Student: The target is a phosphoribosyltransferase domain-containing protein from Myroides: MNGLMKLKKIQTKYCTNFKTLIRNKETLAENLREYLTKIGCELGKEISEEFETQNQTIITPLEESFSEKIFLPQINVIISTKDDYPYLNKGINSTIIGTNYRGYMNFNGIRGIDALTAEIRDIKLPLIKHQVDNLIIAKTVLASSCTAISLAERAYEEYRPKNLIFSAIFYSEYGIKELIEKFPQSKILFVDEPDRITESGMLIPGLGNIDERIKGVA

The starting minibinder is: MSSSDDFDLLIDFVDRVNELHKKDNKKELLEYLREMKDKAKEKGNTLLLSIVEIILERVEKES

Backbone model:
């Protein structure tokens, strides 16, 4: 592990603005997709701020030396659910510094011993022949940490990353505390303030069912 | 009226640890971690205590 645990609350006006617009029941599906991607772009930048830099000397086209801090090479893999793949995941990928790969895992709600070996294995895990520096688990909604843990455990086994990073837009304190207990050396970035979580696992004030809203199903 | 600052305290703790770690002053960092360990025990903050202990072990192994 290269670094210590990190907890980062992102409270930029840009992120708060779009997070609030996503909550709005009147926001159309097309705009939800756009706003999730925009927040993803900001998260990719914020995640990159946690990366190491080193003074490097470069030579300009004028054959002049110049020295400045630049990022060390990073190999990143960004894993989400299938529903987050085209929006949040894509946004993070577009701005995070490094050589980036993307994947997803779609869970059908059944785990453990399933005789359905022919069950849908809707998984996209890129083959990466180099040591992965950062595994990023991206979630639009982190009410409990169950899905995020499942994503992280499966992807960690595949990639053996040096660092594990979680990012969430809508979240509860409960969900974050569960992640900390399970992965105490991870870095966790989250947007603005948490929501309350109900006994049924719903976030309040929440955003409704984002997967249905993004498809245009109210 | 009750208020819950435990989540914000954890965030502030982790931020402070990272600031001290960047200073590369192991003595100051260990002193702070031991102080926070005692504080977490006194308040019964079991999550903070477990995090403090994990970081302590990590820092002690660094050199």
């Amino acid at each position: 592990m290269n670094g210590l645990m990190k907890l980062k609350k992102i409270q930029t006006k840009y992120c708060t603005n779009f997070k609030t617009l996503i909550r709005n029941k009147e926001t159309l599906a097309e705009n939800l997709r756009e706003y999730l991607t925009k927040i993803g772009c900001e998260l990719g930048k914020e995640i990159s701020e946690e990366f190491e830099t080193q003074n490097q000397t470069i030579i300009t086209p004028l054959e002049e030396s110049f020295s400045e801090k630049i990022f060390l090479p990073q190999i990143n893999v960004i894993i989400s659910t299938k529903d987050d793949y085209p929006y949040l995941n894509k946004g993070i990928n577009s701005t995070i510094i490094g050589t980036n790969y993307r994947g997803y895992m779609n869970f059908n709600g059944i785990r453990g011993i399933d005789a359905l070996t022919a069950e849908i294995r809707d998984i996209k895990l890129p083959l990466i022949k180099h040591q992965v520096d950062n595994l990023i688990i991206a979630k639009t909604v982190l009410a409990s940490s169950c899905t995020a843990i499942s994503l992280a455990e499966r992807a960690y086994e595949e990639y053996r990353p040096k660092n594990l990073i979680f990012s969430a837009i809508f979240y509860s304190e409960y969900g974050i505390k569960e992640l900390i207990e399970k992965f105490p050396q991870s870095k966790i970035l989250f947007v603005d303030e948490p929501d309350r979580i109900t006994e049924s696992g719903m976030l309040i004030p929440g955003l409704g069912n984002i997967d249905e809203r993004i498809k245009g199903v109210a | 009226m009750s208020s819950s600052d435990d989540f914000d305290l954890l965030i502030d703790f982790v931020d402070r640890v990272n600031e001290l770690h960047k200073k590369d002053n192991k003595k100051e960092l260990l002193e702070y971690l031991r102080e926070m360990k005692d504080k977490a025990k006194e308040k019964g903050n079991t999550l903070l205590l477990s995090i403090v202990e994990i970081i302590l072990e990590r820092v002690e192994k660094e050199s």

Tutor: All structures and binding changes here are computed predictions, not laboratory measurements.

Student: Trial 1 makes D15V and R58F in the binder. D15 grazes target K6 and L7, while R58 hydrogen-bonds to target Q185 and the G3 backbone. What happens?

Tutor: Predicted affinity rises, and this becomes the parent, the design that further mutations build on. F58 packs against target G3 and L4, and V15 grazes target L7. Nonpolar packing may repay the lost hydrogen bonds, though neither mutation is tested alone.

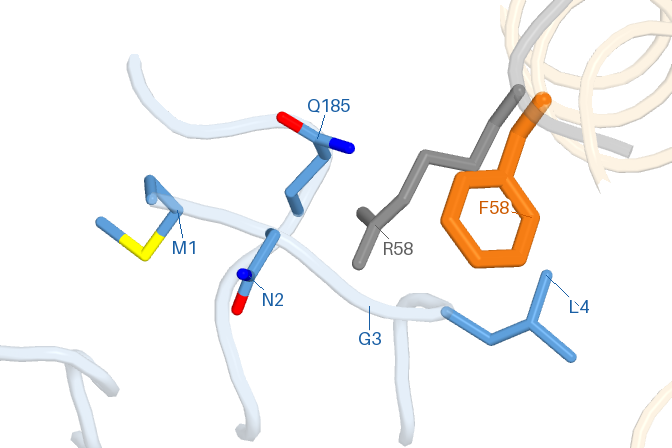
R58F beside target G3, L4 and Q185, with the old side chain gray, the new one orange and target residues blue. These views use one predicted model apiece and draw its polar contacts as dashes; the text goes by what most predictions agree on, which may be fewer bonds.

Student: Trial 2 combines S4A, I11V and F58V. On the target, S4 hydrogen-bonds to E173, I11 meets F190, and F58 meets G3 and L4.

Tutor: Computed binding goes down, so the parent stays. A4 loses the hydrogen bond, V11 only brushes target L7 and F190, and V58 keeps just target L4. The smaller side chains probably leave the interface underfilled.

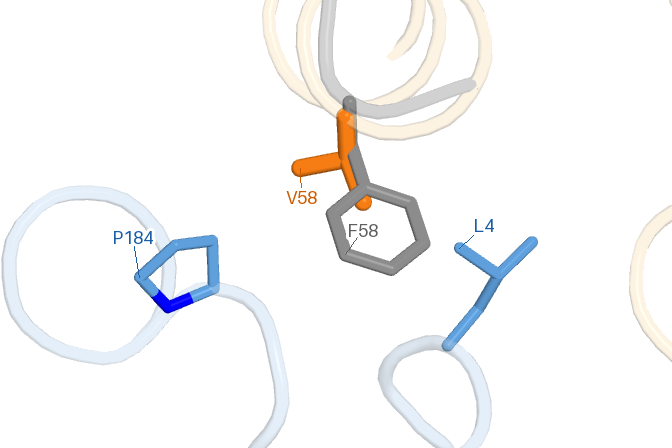
F58V near target L4 and P184, with the old binder superimposed on the new pose.

Student: Trial 3 tries S3E and N18L. S3 skims target E173; N18 touches target K6 and hydrogen-bonds to the target's M5 backbone.

Tutor: The pair is computed to be unfavorable. E3 forms a salt bridge with target K177, and L18 rests against target L4 and K6. Leucine's side chain cannot hydrogen-bond, a loss that may outweigh those gains.

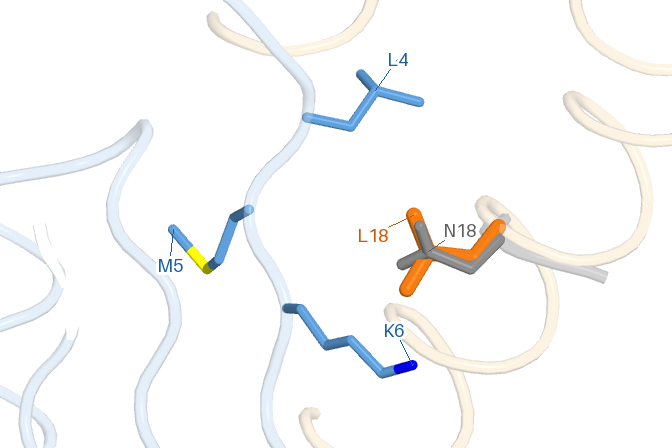
N18L with target L4, M5 and K6.

Student: What about trial 4, L10M and F58L? L10 lies against target L7, and F58 against target G3 and L4.

Tutor: This is predicted to stabilize the complex, and both mutations are kept. M10 additionally reaches target I180, L58 contacts target L4, P184 and Q185, and binder I54 and I55 gain target M5. Flexible methionine and the less bulky leucine may let helices 1 and 3 settle more closely onto the target.

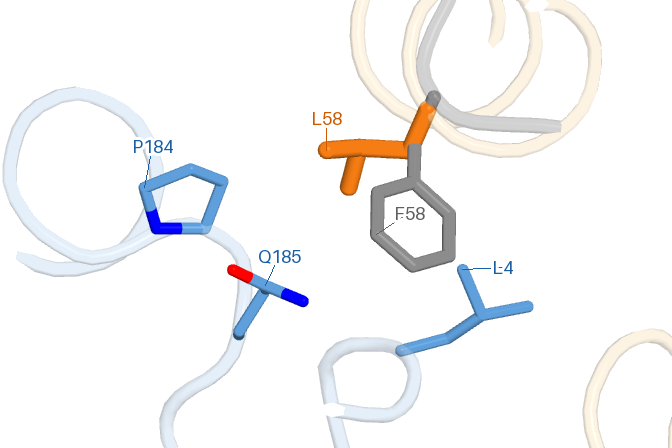
F58L among target L4, P184 and Q185, with the old binder superimposed on the new pose.

Student: Trial 5 makes L9T and I55A. L9 has no stable target contact, and I55, in helix 3, sits against target M5.

Tutor: Predicted affinity falls sharply. A55 hardly reaches target L4 and M5, and binder I54 loses target M5 too. A hydrophobic gap is plausible, although T9, still off the interface, could also weaken its helix.

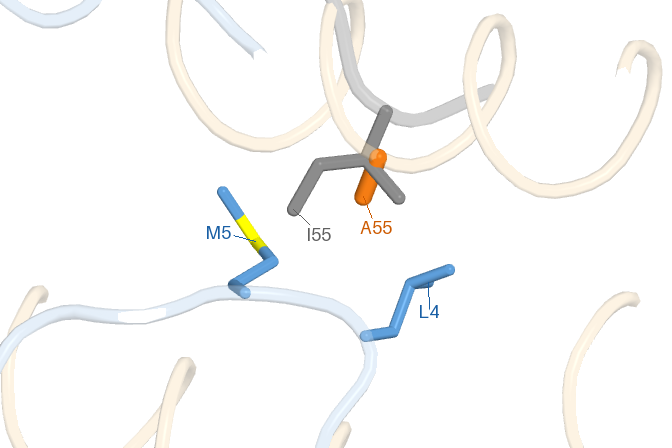
I55A beside target L4 and M5.

Student: Trial 6 pairs F7M with L47I. F7 nestles among target Y171, E173, I176, F190 and P194, while L47 touches target K177.

Tutor: Together they are predicted to destabilize the complex. M7 keeps the same partners and I47 adds target E173, but binder M10 loses target I180 and binder I54 loses target M5. The altered shapes may disturb packing nearby.

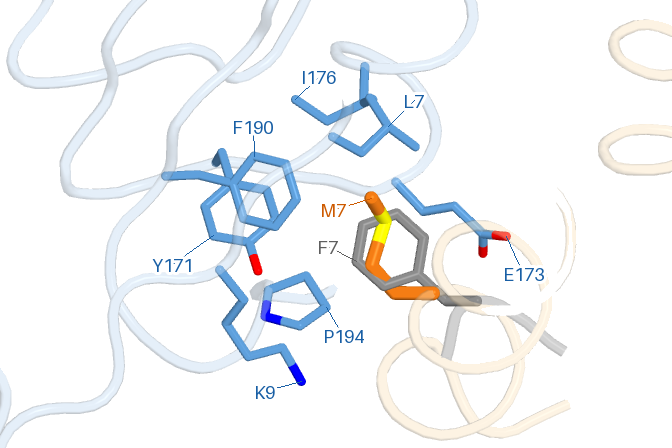
F7M amid target Y171, E173, I176, F190 and P194.

Student: Trial 7 repeats F7M in that pocket, with D6R and E62Q. D6 has no consistent partner, and E62 grazes target L4.

Tutor: The set is predicted to be tolerated, with essentially no change, so the parent stays. R6 forms a salt bridge with target E173, M7 loses target Y171, and Q62 brushes the target's N-terminus and Q185. Gains and losses may cancel.

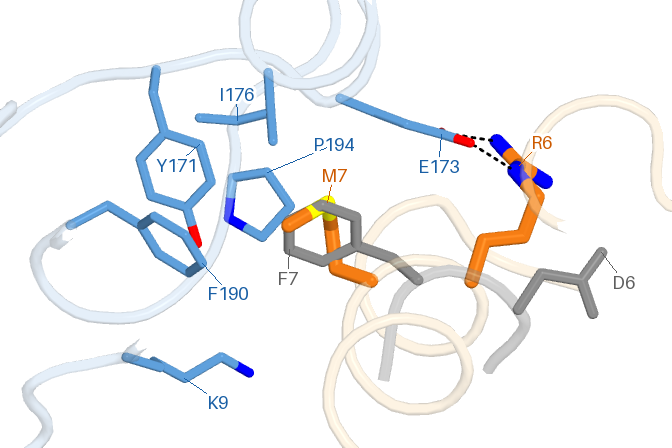
F7M and D6R near target Y171, E173, I176 and F190.

Student: Trial 8 puts F7Y in the same pocket and adds V59I, where valine touches target L4.

Tutor: Computed binding goes down steeply. I59 keeps that contact, but Y7 loses target Y171 and F190. The pocket may have trouble accommodating the added hydroxyl, though V59I could share the blame.

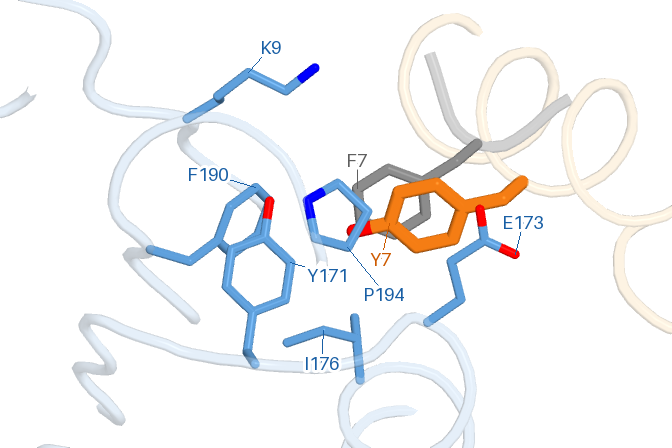
F7Y with target Y171, E173, I176, F190 and P194.

Student: Trial 9 changes the pocket residue with F7H, alongside D8W. D8 forms a salt bridge with target K9 and lies near the like-charged target E193.

Tutor: These mutations are predicted to be damaging. The binder shifts, and neither new residue holds a lasting target contact. Losing both the phenyl ring and the salt bridge probably unseats this end of helix 1.

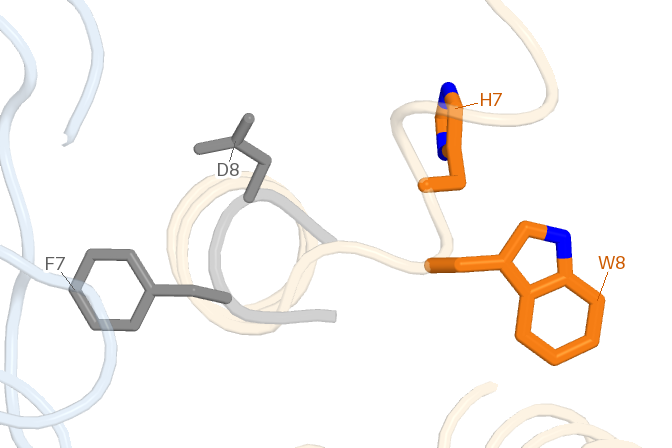
F7H and D8W, with the old binder superimposed on the new pose and no target residue near enough to draw.

Student: Trial 10 is S2L and I55W. S2 is a loop residue without a regular partner; I55 contacts target M5.

Tutor: Predicted affinity falls a long way, and the binder cannot be placed reliably. No contacts are available to explain this, but tryptophan may be too large for the space.

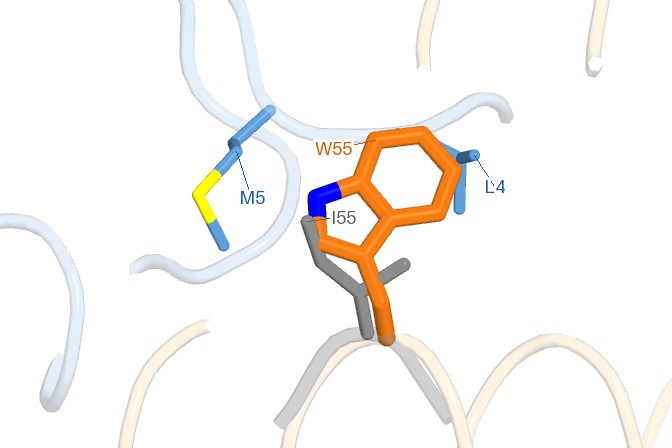
I55W near target L4 and M5, with the variant superimposed on the parent's pose.

Student: And trial 11, V14L and I54M? V14 lies along target M5, K6 and L7, while I54 meets target M5, E181 and P184.

Tutor: They are computed to be strongly unfavorable. L14 loses target K6, M54 retains only target P184, and binder I55 slips off target M5. Shape seems to matter here as well as hydrophobicity.

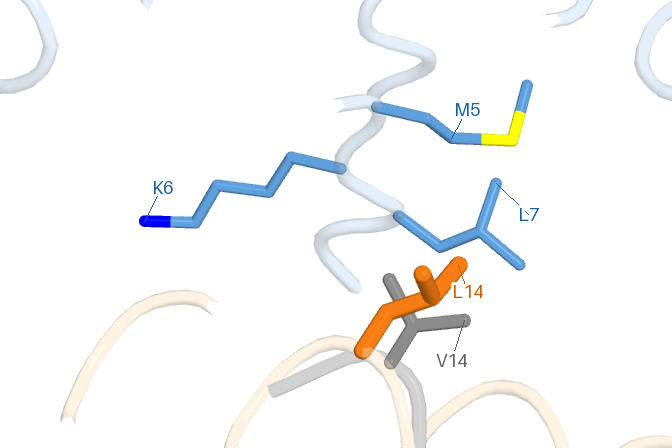
V14L alongside target M5, K6 and L7.

Student: Trial 12 brings S2N, D8Y and V17A. S2 has no firm contact, D8 pairs with target K9, and V17 skims target L4.

Tutor: The combination is predicted to destabilize the complex greatly. Y8 hydrogen-bonds to target E193, but the salt bridge is gone, and binder L58 and V59 lose target L4. Contacts at positions 2 and 17 are unchanged, so the missing charge pair is a reasonable suspect.

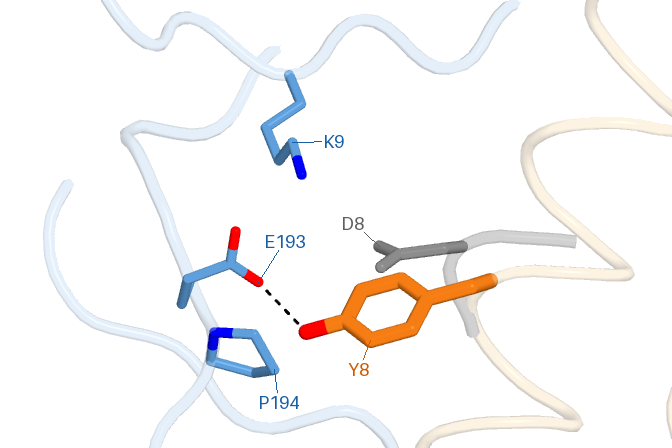
D8Y near target K9, E193 and P194.

Student: Trial 13 makes S2D, S3T and F7I. S2 is unengaged, S3 brushes target E173, and F7 occupies its pocket.

Tutor: Computed binding goes down. D2 and T3 make little or no contact. I7 has a backbone hydrogen bond to target E173 but loses target Y171, suggesting that isoleucine fills the pocket less well than a ring.

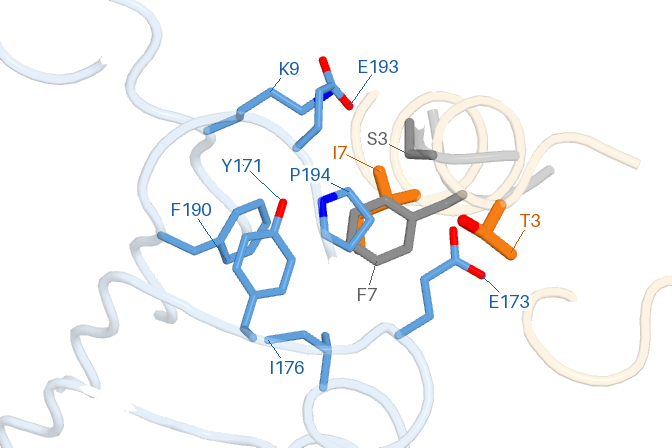
F7I and S3T with target Y171, E173, I176, F190 and P194.

Student: Trial 14 combines F7Y in the pocket with I54L and L58M. I54 touches target M5, E181 and P184; L58 touches target L4, P184 and Q185.

Tutor: This is predicted to be severely damaging, and no dependable binding arrangement emerges. Both designs carrying Y7 fare badly, which casts suspicion on tyrosine without isolating it.

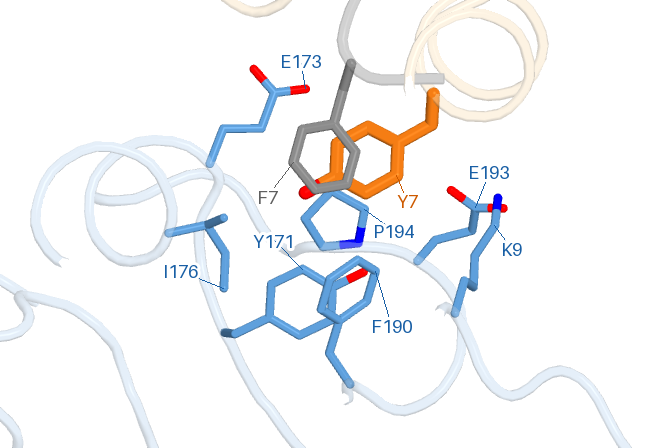
F7Y near target Y171, E173, I176 and F190.

Student: Trial 15 tries F7E and I55E, at the pocket and at the contact with target M5, respectively.

Tutor: Predicted affinity falls drastically, leaving the binder's position uncertain. Burying carboxylates at two largely hydrophobic sites is probably costly, especially near target E173.

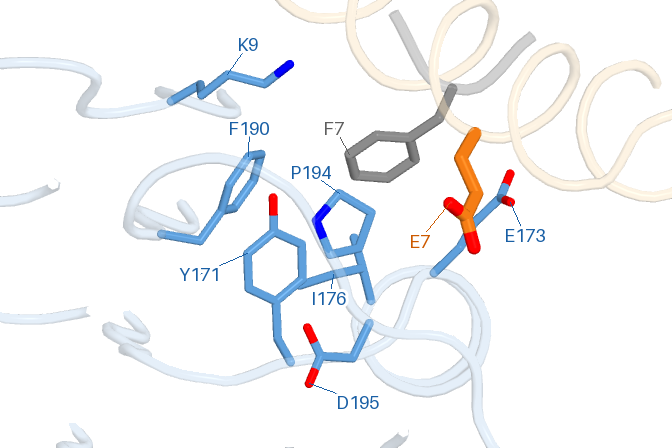
F7E with target K9, Y171, E173 and F190.

Student: Trial 16 uses S2D, F7L and V14Y. S2 lacks a partner, F7 sits in the pocket, and V14 contacts target M5, K6 and L7.

Tutor: The trio is computed to be unfavorable. D2 stays free and Y14 keeps valine's partners. The new leucine retains target E173 and I176 but loses target Y171, F190 and P194, so incomplete pocket filling may be responsible.

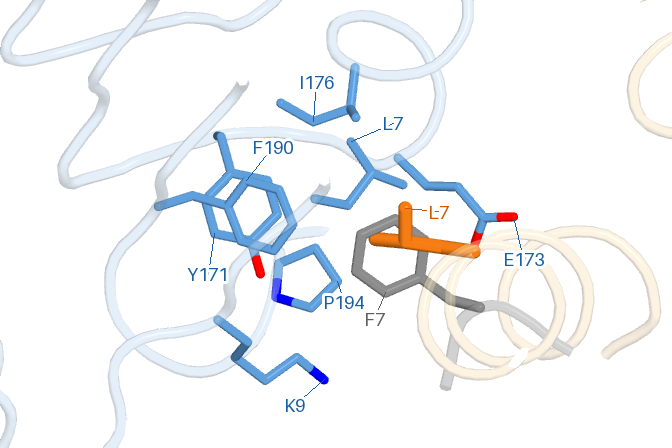
F7L amid target Y171, E173, I176, F190 and P194.

Student: Trial 17 makes S4K, D6R and V17A. S4 has a backbone hydrogen bond to target E173, D6 has no stable contact, and V17 grazes target L4.

Tutor: The set is predicted to be advantageous and gives the new parent. K4 forms a salt bridge with target E193, despite lying near target K9, and binder S3 gains a hydrogen bond to target E173. R6 and A17 make little or no contact, so the new charge pair is a plausible cause, though it is not isolated.

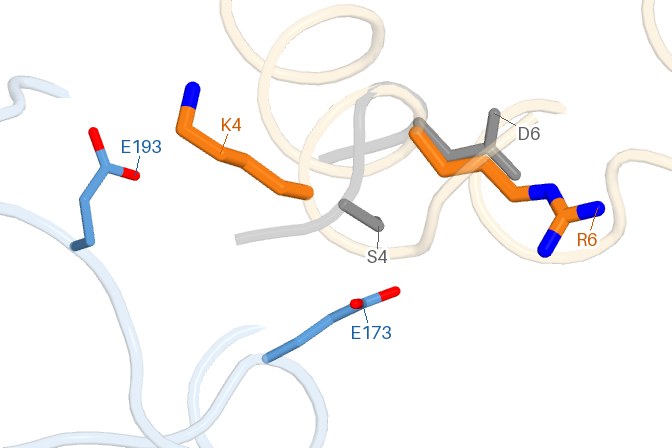
S4K and D6R near target E173 and E193.

Student: Trial 18 tries L47I, S50D and E62Q. L47 rests on target E173 and K177, S50 skims target K177, and E62 has no steady partner.

Tutor: Computed binding goes down, and the parent stays. D50 pairs with target K177 but approaches target E181, while Q62 hydrogen-bonds to the target's N2 backbone. I47 loses target E173, and binder L58 loses target L4. Repulsion and poorer packing may outweigh the new bonds.

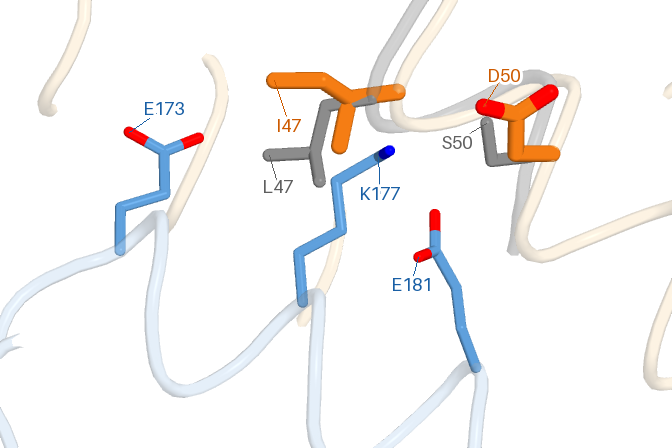
L47I and S50D beside target E173, K177 and E181.

Student: Which design is best overall?

Tutor: The one from trial 17, with predicted binding far above the start. It carries S4K, D6R, L10M, D15V, V17A and R58L: MSSKDRFDLMIDFVVRANELHKKDNKKELLEYLREMKDKAKEKGNTLLLSIVEIILELVEKES

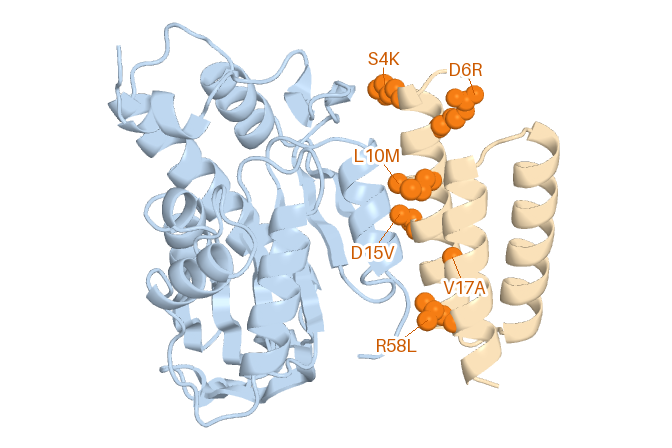
The final complex, with the target pale blue, the binder pale orange and side chains that differ from the start as orange spheres.

Student: What does this target want from a binder?

Tutor: The predictions favor a closely fitted hydrophobic face on helices 1 and 3. Binder F7 suits the pocket around target Y171, I176 and F190, and no design replacing it improves on its parent. Binder M10, I11 and V14 cover target L7, while I51, I54 and I55 gather around target M5. Medium-sized leucine at position 58 spans target L4 and P184.

Around that face, they favor matched polar groups: binder K4 with target E193, binder D8 with target K9, and binder N18 with the target's M5 backbone. They argue against polar replacements for F7, tiny, bulky or charged residues at position 55, reshaping I54, and giving up the D8 salt bridge. Because every trial combines mutations, these preferences for individual positions remain inferences.